# A minibinder against a DUF2383 protein, one replacement at a time

Our target was a DUF2383 domain-containing protein from Flavobacteriaceae. The site was a largely helical surface with an adjoining loop, where nonpolar side chains lay among charged ones.

The target sequence: MKSLEKILSKLNNLLIMNYEIEKVYLEAQDLAADDNLKAFFRERSFERNEFGRQLRAEIVKLEGKPKQLNVSSSDFDRIWMNFRDLIISNNETDLMEEIYSLKKFNIEKYNELLRQINLPLSTCKLLIKQQDSIYNHMNAMKREEEFVL

The starting binder: SLEQEMVRLIITVVELKRQIGAARDSGKASPEEIQRLIDLKEEVQRQFNRAEAAGLAQEDAAQ

In silico complex, binder last:
Amino acid sequence: MKSLEKILSKLNNLLIMNYEIEKVYLEAQDLAADDNLKAFFRERSFERNEFGRQLRAEIVKLEGKPKQLNVSSSDFDRIWMNFRDLIISNNETDLMEEIYSLKKFNIEKYNELLRQINLPLSTCKLLIKQQDSIYNHMNAMKREEEFVL
Amino acid sequence: SLEQEMVRLIITVVELKRQIGAARDSGKASPEEIQRLIDLKEEVQRQFNRAEAAGLAQEDAAQ
């Protein structure tokens, strides 16, 4: 009843967030000069595209309506501008810190949804799988912070 | 319900994974403390696996 509507609303917010992050990584890929950094962003954008497709399928499975992906979140406008500025200025140290912060913020949005009552098991499994992937990449970046991840 | 129990169990596994990571990153946790967290995570995972198997058995019996 109301809990399913809330779950679907939060799933859609997560879908939009993943789409916005995908766009950030695609723009970063285009702007980056270093081939290793380009490959890093390409792989991350592909992963986020997959997350979006999986979230969309889950929303449909729960008989919800996936939101249009041209809707932007104000939460990301400031982060996106700063992220782009760091790429343009070639500030790799601060860029890695910003990517790390984005992953932490994104993981918390998954946590908020995982705390919902009456969360379907299939939804829970999907969210955990996607969150685990984000967390693992965040940890890999921490171990390789002297190099572009 | 069985599904709700499975959801609680798998979320507990996630929380334990994060506690293990934090303990490793802190450098202050003993190897024994980290191993206890790992053992607990694996026990909760086994509880989830048993709950999932019970759910499949219930579906088969309902046919």

The binder had 63 residues, so any residue numbered above that belongs to the target. Its first helix ran across the target's Leu121, Cys124 and Ile128, while its second reached Leu121 and Lys125. All structures here were modeled, and every verdict on binding was a prediction drawn from them, with nothing measured. Each design was made from and compared with the best so far, which we'll call the baseline.

## 1. E3L

The first replacement, E3L, scored far below the baseline. In helix 1, the binder's Glu3 had rested against target Leu121 and hydrogen-bonded to its backbone. With leucine, the binder could not be placed reliably. A leucine side chain cannot form that bond, which probably contributed.

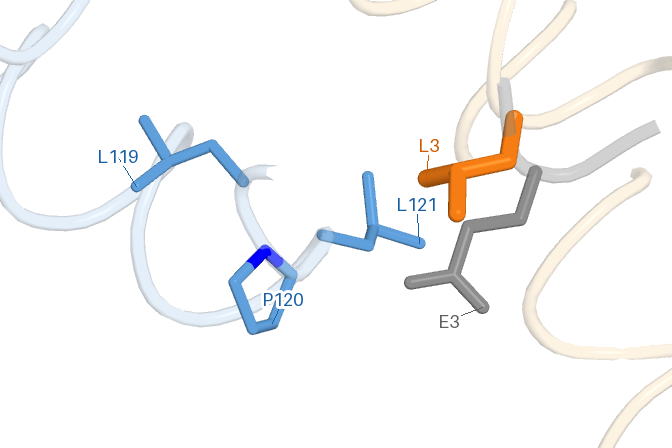
E3L beside target Leu119, Pro120 and Leu121, with the old side chain gray, the new one orange and target residues blue. The close-ups each come from a single predicted structure, whose polar contacts are dashed; the discussion ignores those that don't recur across predictions.

## 2. M6A

M6A came out ahead in the prediction and became the baseline. Alanine kept this helix 1 position in contact with target Leu121, and elsewhere the binder's Arg18 gained a salt bridge to Asp132. Perhaps the smaller side chain let the helix settle more comfortably.

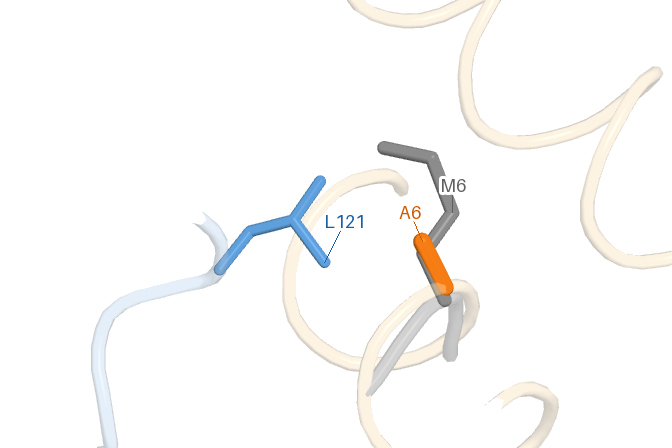
M6A beside target Leu121.

## 3. V14M

V14M was predicted to bind far better, and it was carried forward. Midway along helix 1, valine had touched target Ile128; methionine kept that contact and also reached Leu114. Its longer, flexible side chain plausibly covered nonpolar surface beyond valine's reach.

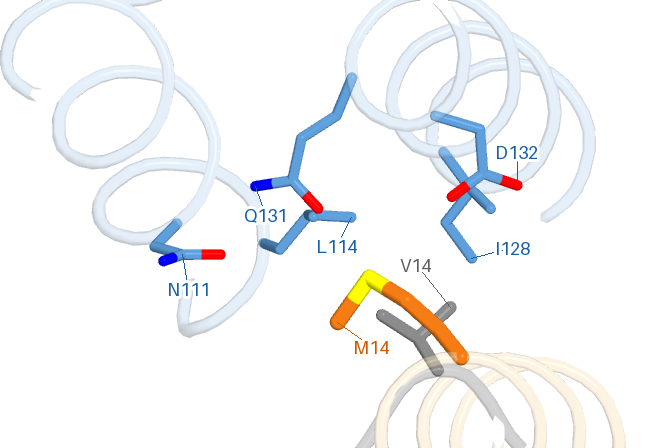
V14M among target residues including Leu114 and Ile128.

## 4. I10A

The predicted effect of I10A was strongly negative. The binder's Ile10, one turn from Met14, had lain against target Ile128, and the alanine variant gave no dependable complex. A lone methyl group likely left a gap in this nonpolar patch.

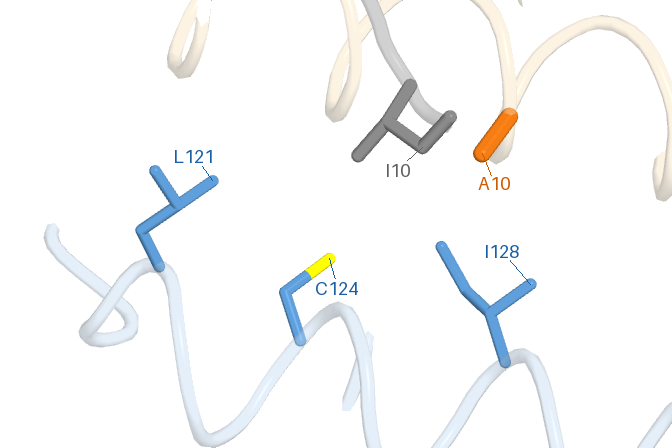
I10A near target Leu121, Cys124 and Ile128.

## 5. E43R

E43R scored about level with the baseline and was not kept. Neither side chain made a lasting target contact from this spot on helix 2, which may be why even a charge reversal mattered so little.

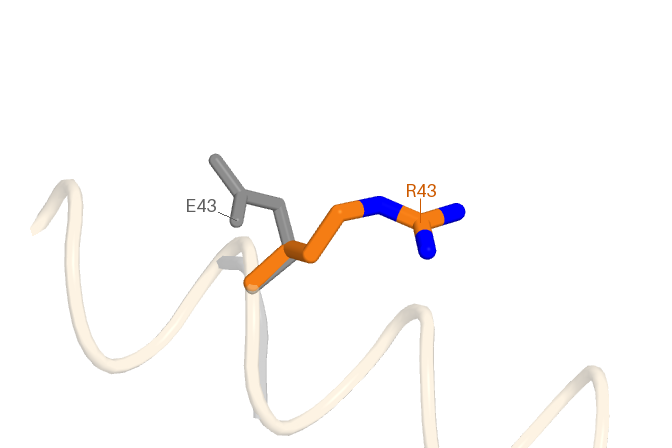
E43R, with no target residue close enough to draw.

## 6. E52K

E52K came out far behind in the prediction. From helix 2, Glu52 had formed a salt bridge with target Lys125, and the variant had no trustworthy placement. The likely cause was an attraction turned into a repulsion between two positive charges.

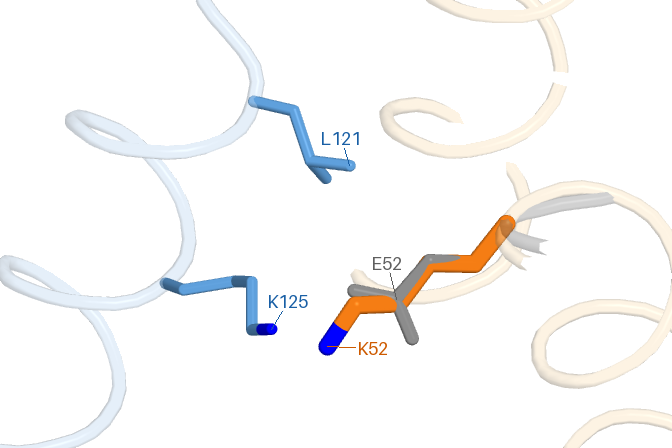
E52K laid onto the earlier design's pose, near target Leu121 and Lys125.

## 7. R18W

R18W was predicted to bind worse. In the baseline, Arg18 on helix 1 hydrogen-bonded to target Gln131, paired with Asp132 and leaned on Tyr135. Tryptophan kept Tyr135 and reached Ile107, but lost both polar interactions. The new nonpolar contact apparently did not repay that loss.

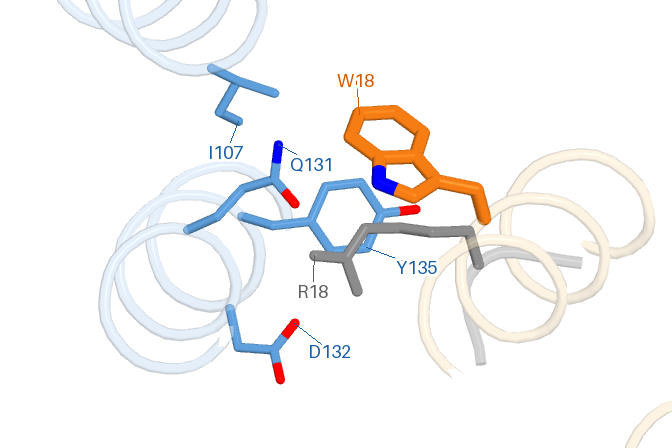
R18W with target Ile107, Gln131, Asp132 and Tyr135.

## 8. K17R

K17R was computed to be strongly unfavorable. Lys17, on helix 1, had made a salt bridge to target Asp132; with arginine, the binder's position became uncertain. The charge was unchanged, so the broader tip of arginine may have fitted poorly, though the contacts could not establish that.

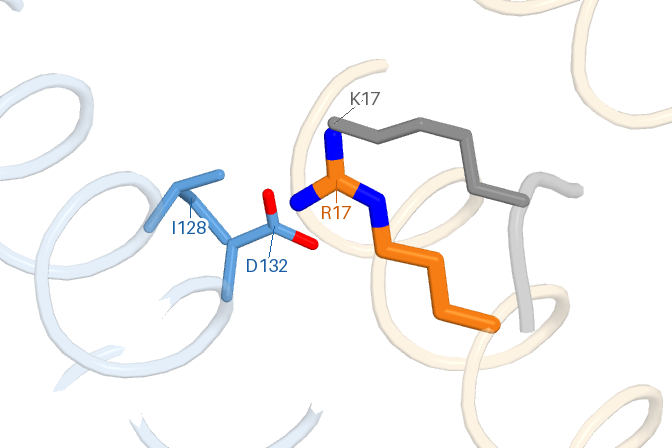
K17R near target Ile128 and Asp132.

## 9. F48I

With F48I, the design scored far below the baseline. Phenylalanine had reached from helix 2 to target Leu121, whereas isoleucine held no consistent contact. Helix 1 changed too: Ala6 lost Leu121, Met14 lost Leu114, and Ile10 traded Ile128 for Cys124. This suggested that the ring helped seat the whole binder.

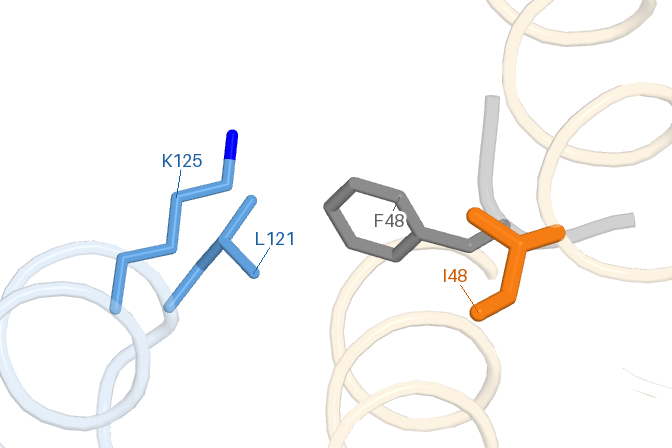
F48I near target Leu121 and Lys125.

## 10. Q4H

Q4H was predicted to bind far worse. Early in helix 1, the baseline's Gln4 touched Asn118 in the target loop and hydrogen-bonded to the backbone of Leu119. Histidine yielded no reliable arrangement, perhaps because its rigid ring could not reproduce glutamine's bonding geometry.

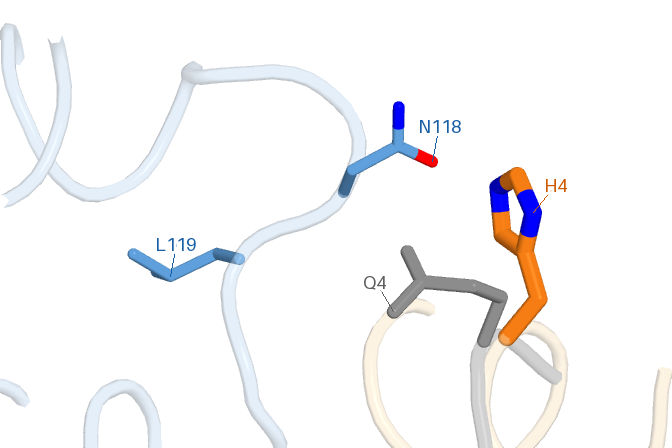
Q4H beside target Asn118 and Leu119.

## 11. D25G

D25G left the prediction essentially unchanged, and the baseline stood. Asp25, late in helix 1, had paired with target Lys142 in the starting design but had no steady partner in this baseline. Glycine had none either, so there was seemingly little to lose.

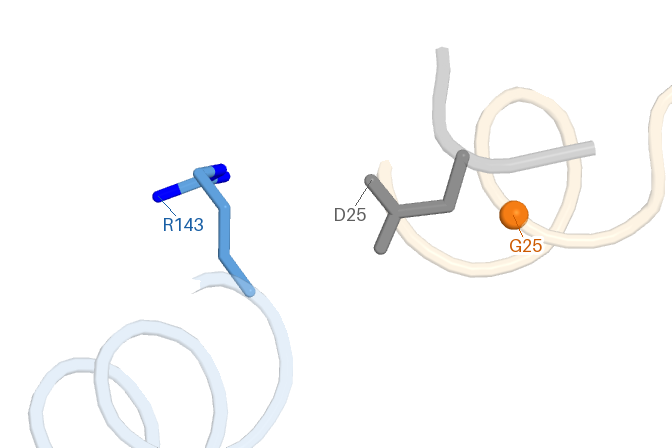
D25G near target Arg143.

## 12. R18Q

For R18Q, the predicted effect was strongly negative. Arginine's bonds to target Gln131 and Asp132 disappeared, and glutamine only grazed Asn111, Gln131 and Tyr135. The binder's Gln4 also let go of the target loop. A shorter, neutral side chain seemed unable to do arginine's job.

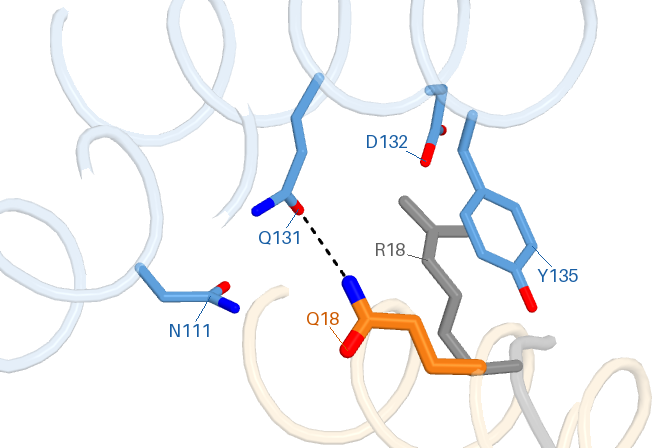
R18Q with target Asn111, Gln131, Asp132 and Tyr135.

## 13. D25V

D25V came out about even in the prediction and was not adopted. Valine, like the baseline's aspartate, made no persistent target contact. Together with the glycine result, this suggested a tolerant position.

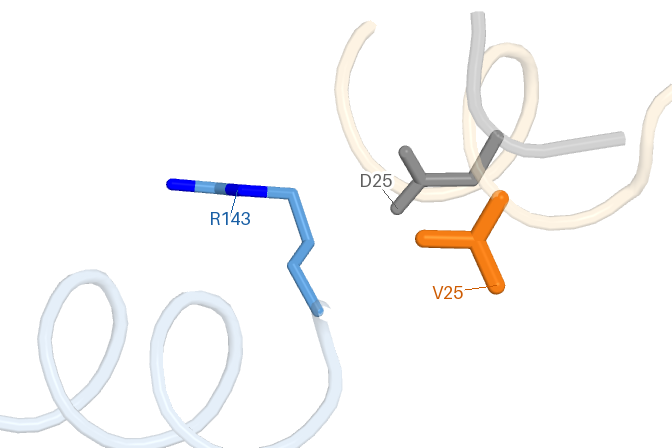
D25V near target Arg143.

## 14. G55F

G55F scored above the baseline and joined the retained replacements. Glycine on helix 2 had made no steady contact, but phenylalanine reached target Leu121, and the binder's Glu3 gained contact with Pro120. The ring probably helped bury Leu121 more fully.

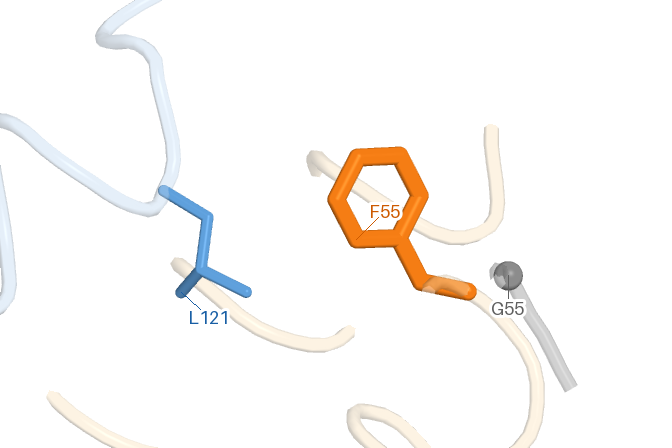
G55F beside target Leu121.

## 15. R18P

R18P was computed to be unfavorable. Proline lost the bonds to target Gln131 and Asp132 and merely brushed Tyr135. Proline can also strain a helix, but the missing polar bonds were the common thread with tryptophan and glutamine. Why glutamine suffered the larger setback remained uncertain.

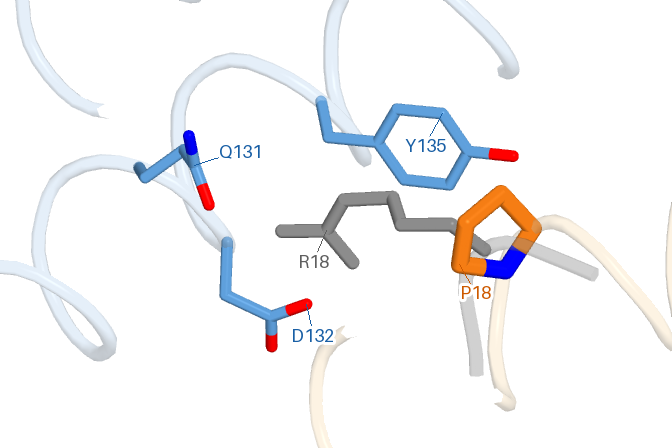
R18P with target Gln131, Asp132 and Tyr135.

## 16. E3F

E3F fell far behind in the prediction. Glu3 had nestled against target Pro120 and Leu121, bonding to the latter's backbone, and phenylalanine left no convincing bound model. As with leucine, nonpolar bulk apparently could not substitute for that hydrogen bond.

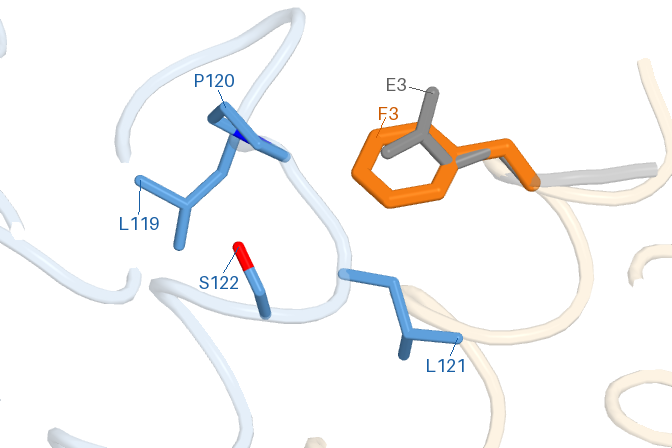
E3F laid onto the earlier design's pose, near target Leu119, Pro120, Leu121 and Ser122.

## 17. D60A

The predicted effect of D60A was neutral, so the baseline remained. Neither aspartate nor alanine steadily engaged the target from this position late in helix 2.

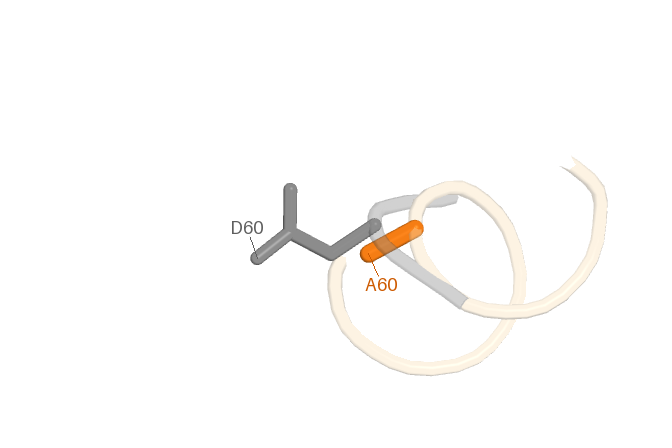
D60A, with no target residue close enough to draw.

## What the predictions favored

The best design overall was M6A/V14M/G55F. It was predicted to bind far better than the start, and its interface was modeled with confidence.

Its sequence: SLEQEAVRLIITVMELKRQIGAARDSGKASPEEIQRLIDLKEEVQRQFNRAEAAFLAQEDAAQ

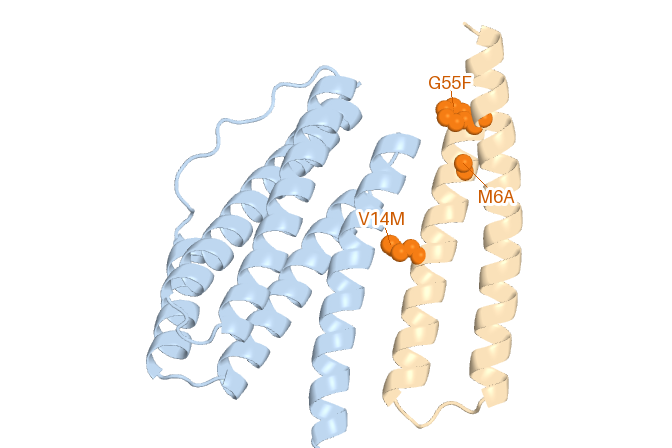
The final complex, with the target pale blue, the binder pale orange and the M6A/V14M/G55F side chains as orange spheres.

So what did this target want? First, the predictions favored well-fitted nonpolar cover. The binder's Ala6, Val7, Phe48 and Phe55 gathered around target Leu121, while Ile10, Ile11 and Met14 covered Ile128, Cys124 and Leu114. The preferred size depended on position: small at 6, larger than alanine at 10, long and flexible at 14, and aromatic at 48 and 55. Positions 7 and 11 went untested.

Second, they favored specific polar partners around that patch: Glu3 and Gln4 for the target's loop backbone, Lys17 and Arg18 for Asp132, and Glu52 for Lys125. Binder positions 25, 43 and 60 tolerated the replacements tried, even though Asp25 paired with target Lys142 in the final model.

The things to avoid, by these predictions, were trading those polar anchors for nonpolar bulk, trimming Ile10 or Phe48, and facing target Lys125 with a positive charge. Even keeping the polarity at position 4 or the charge at 17 was not enough, which suggested that shape mattered as well as chemistry.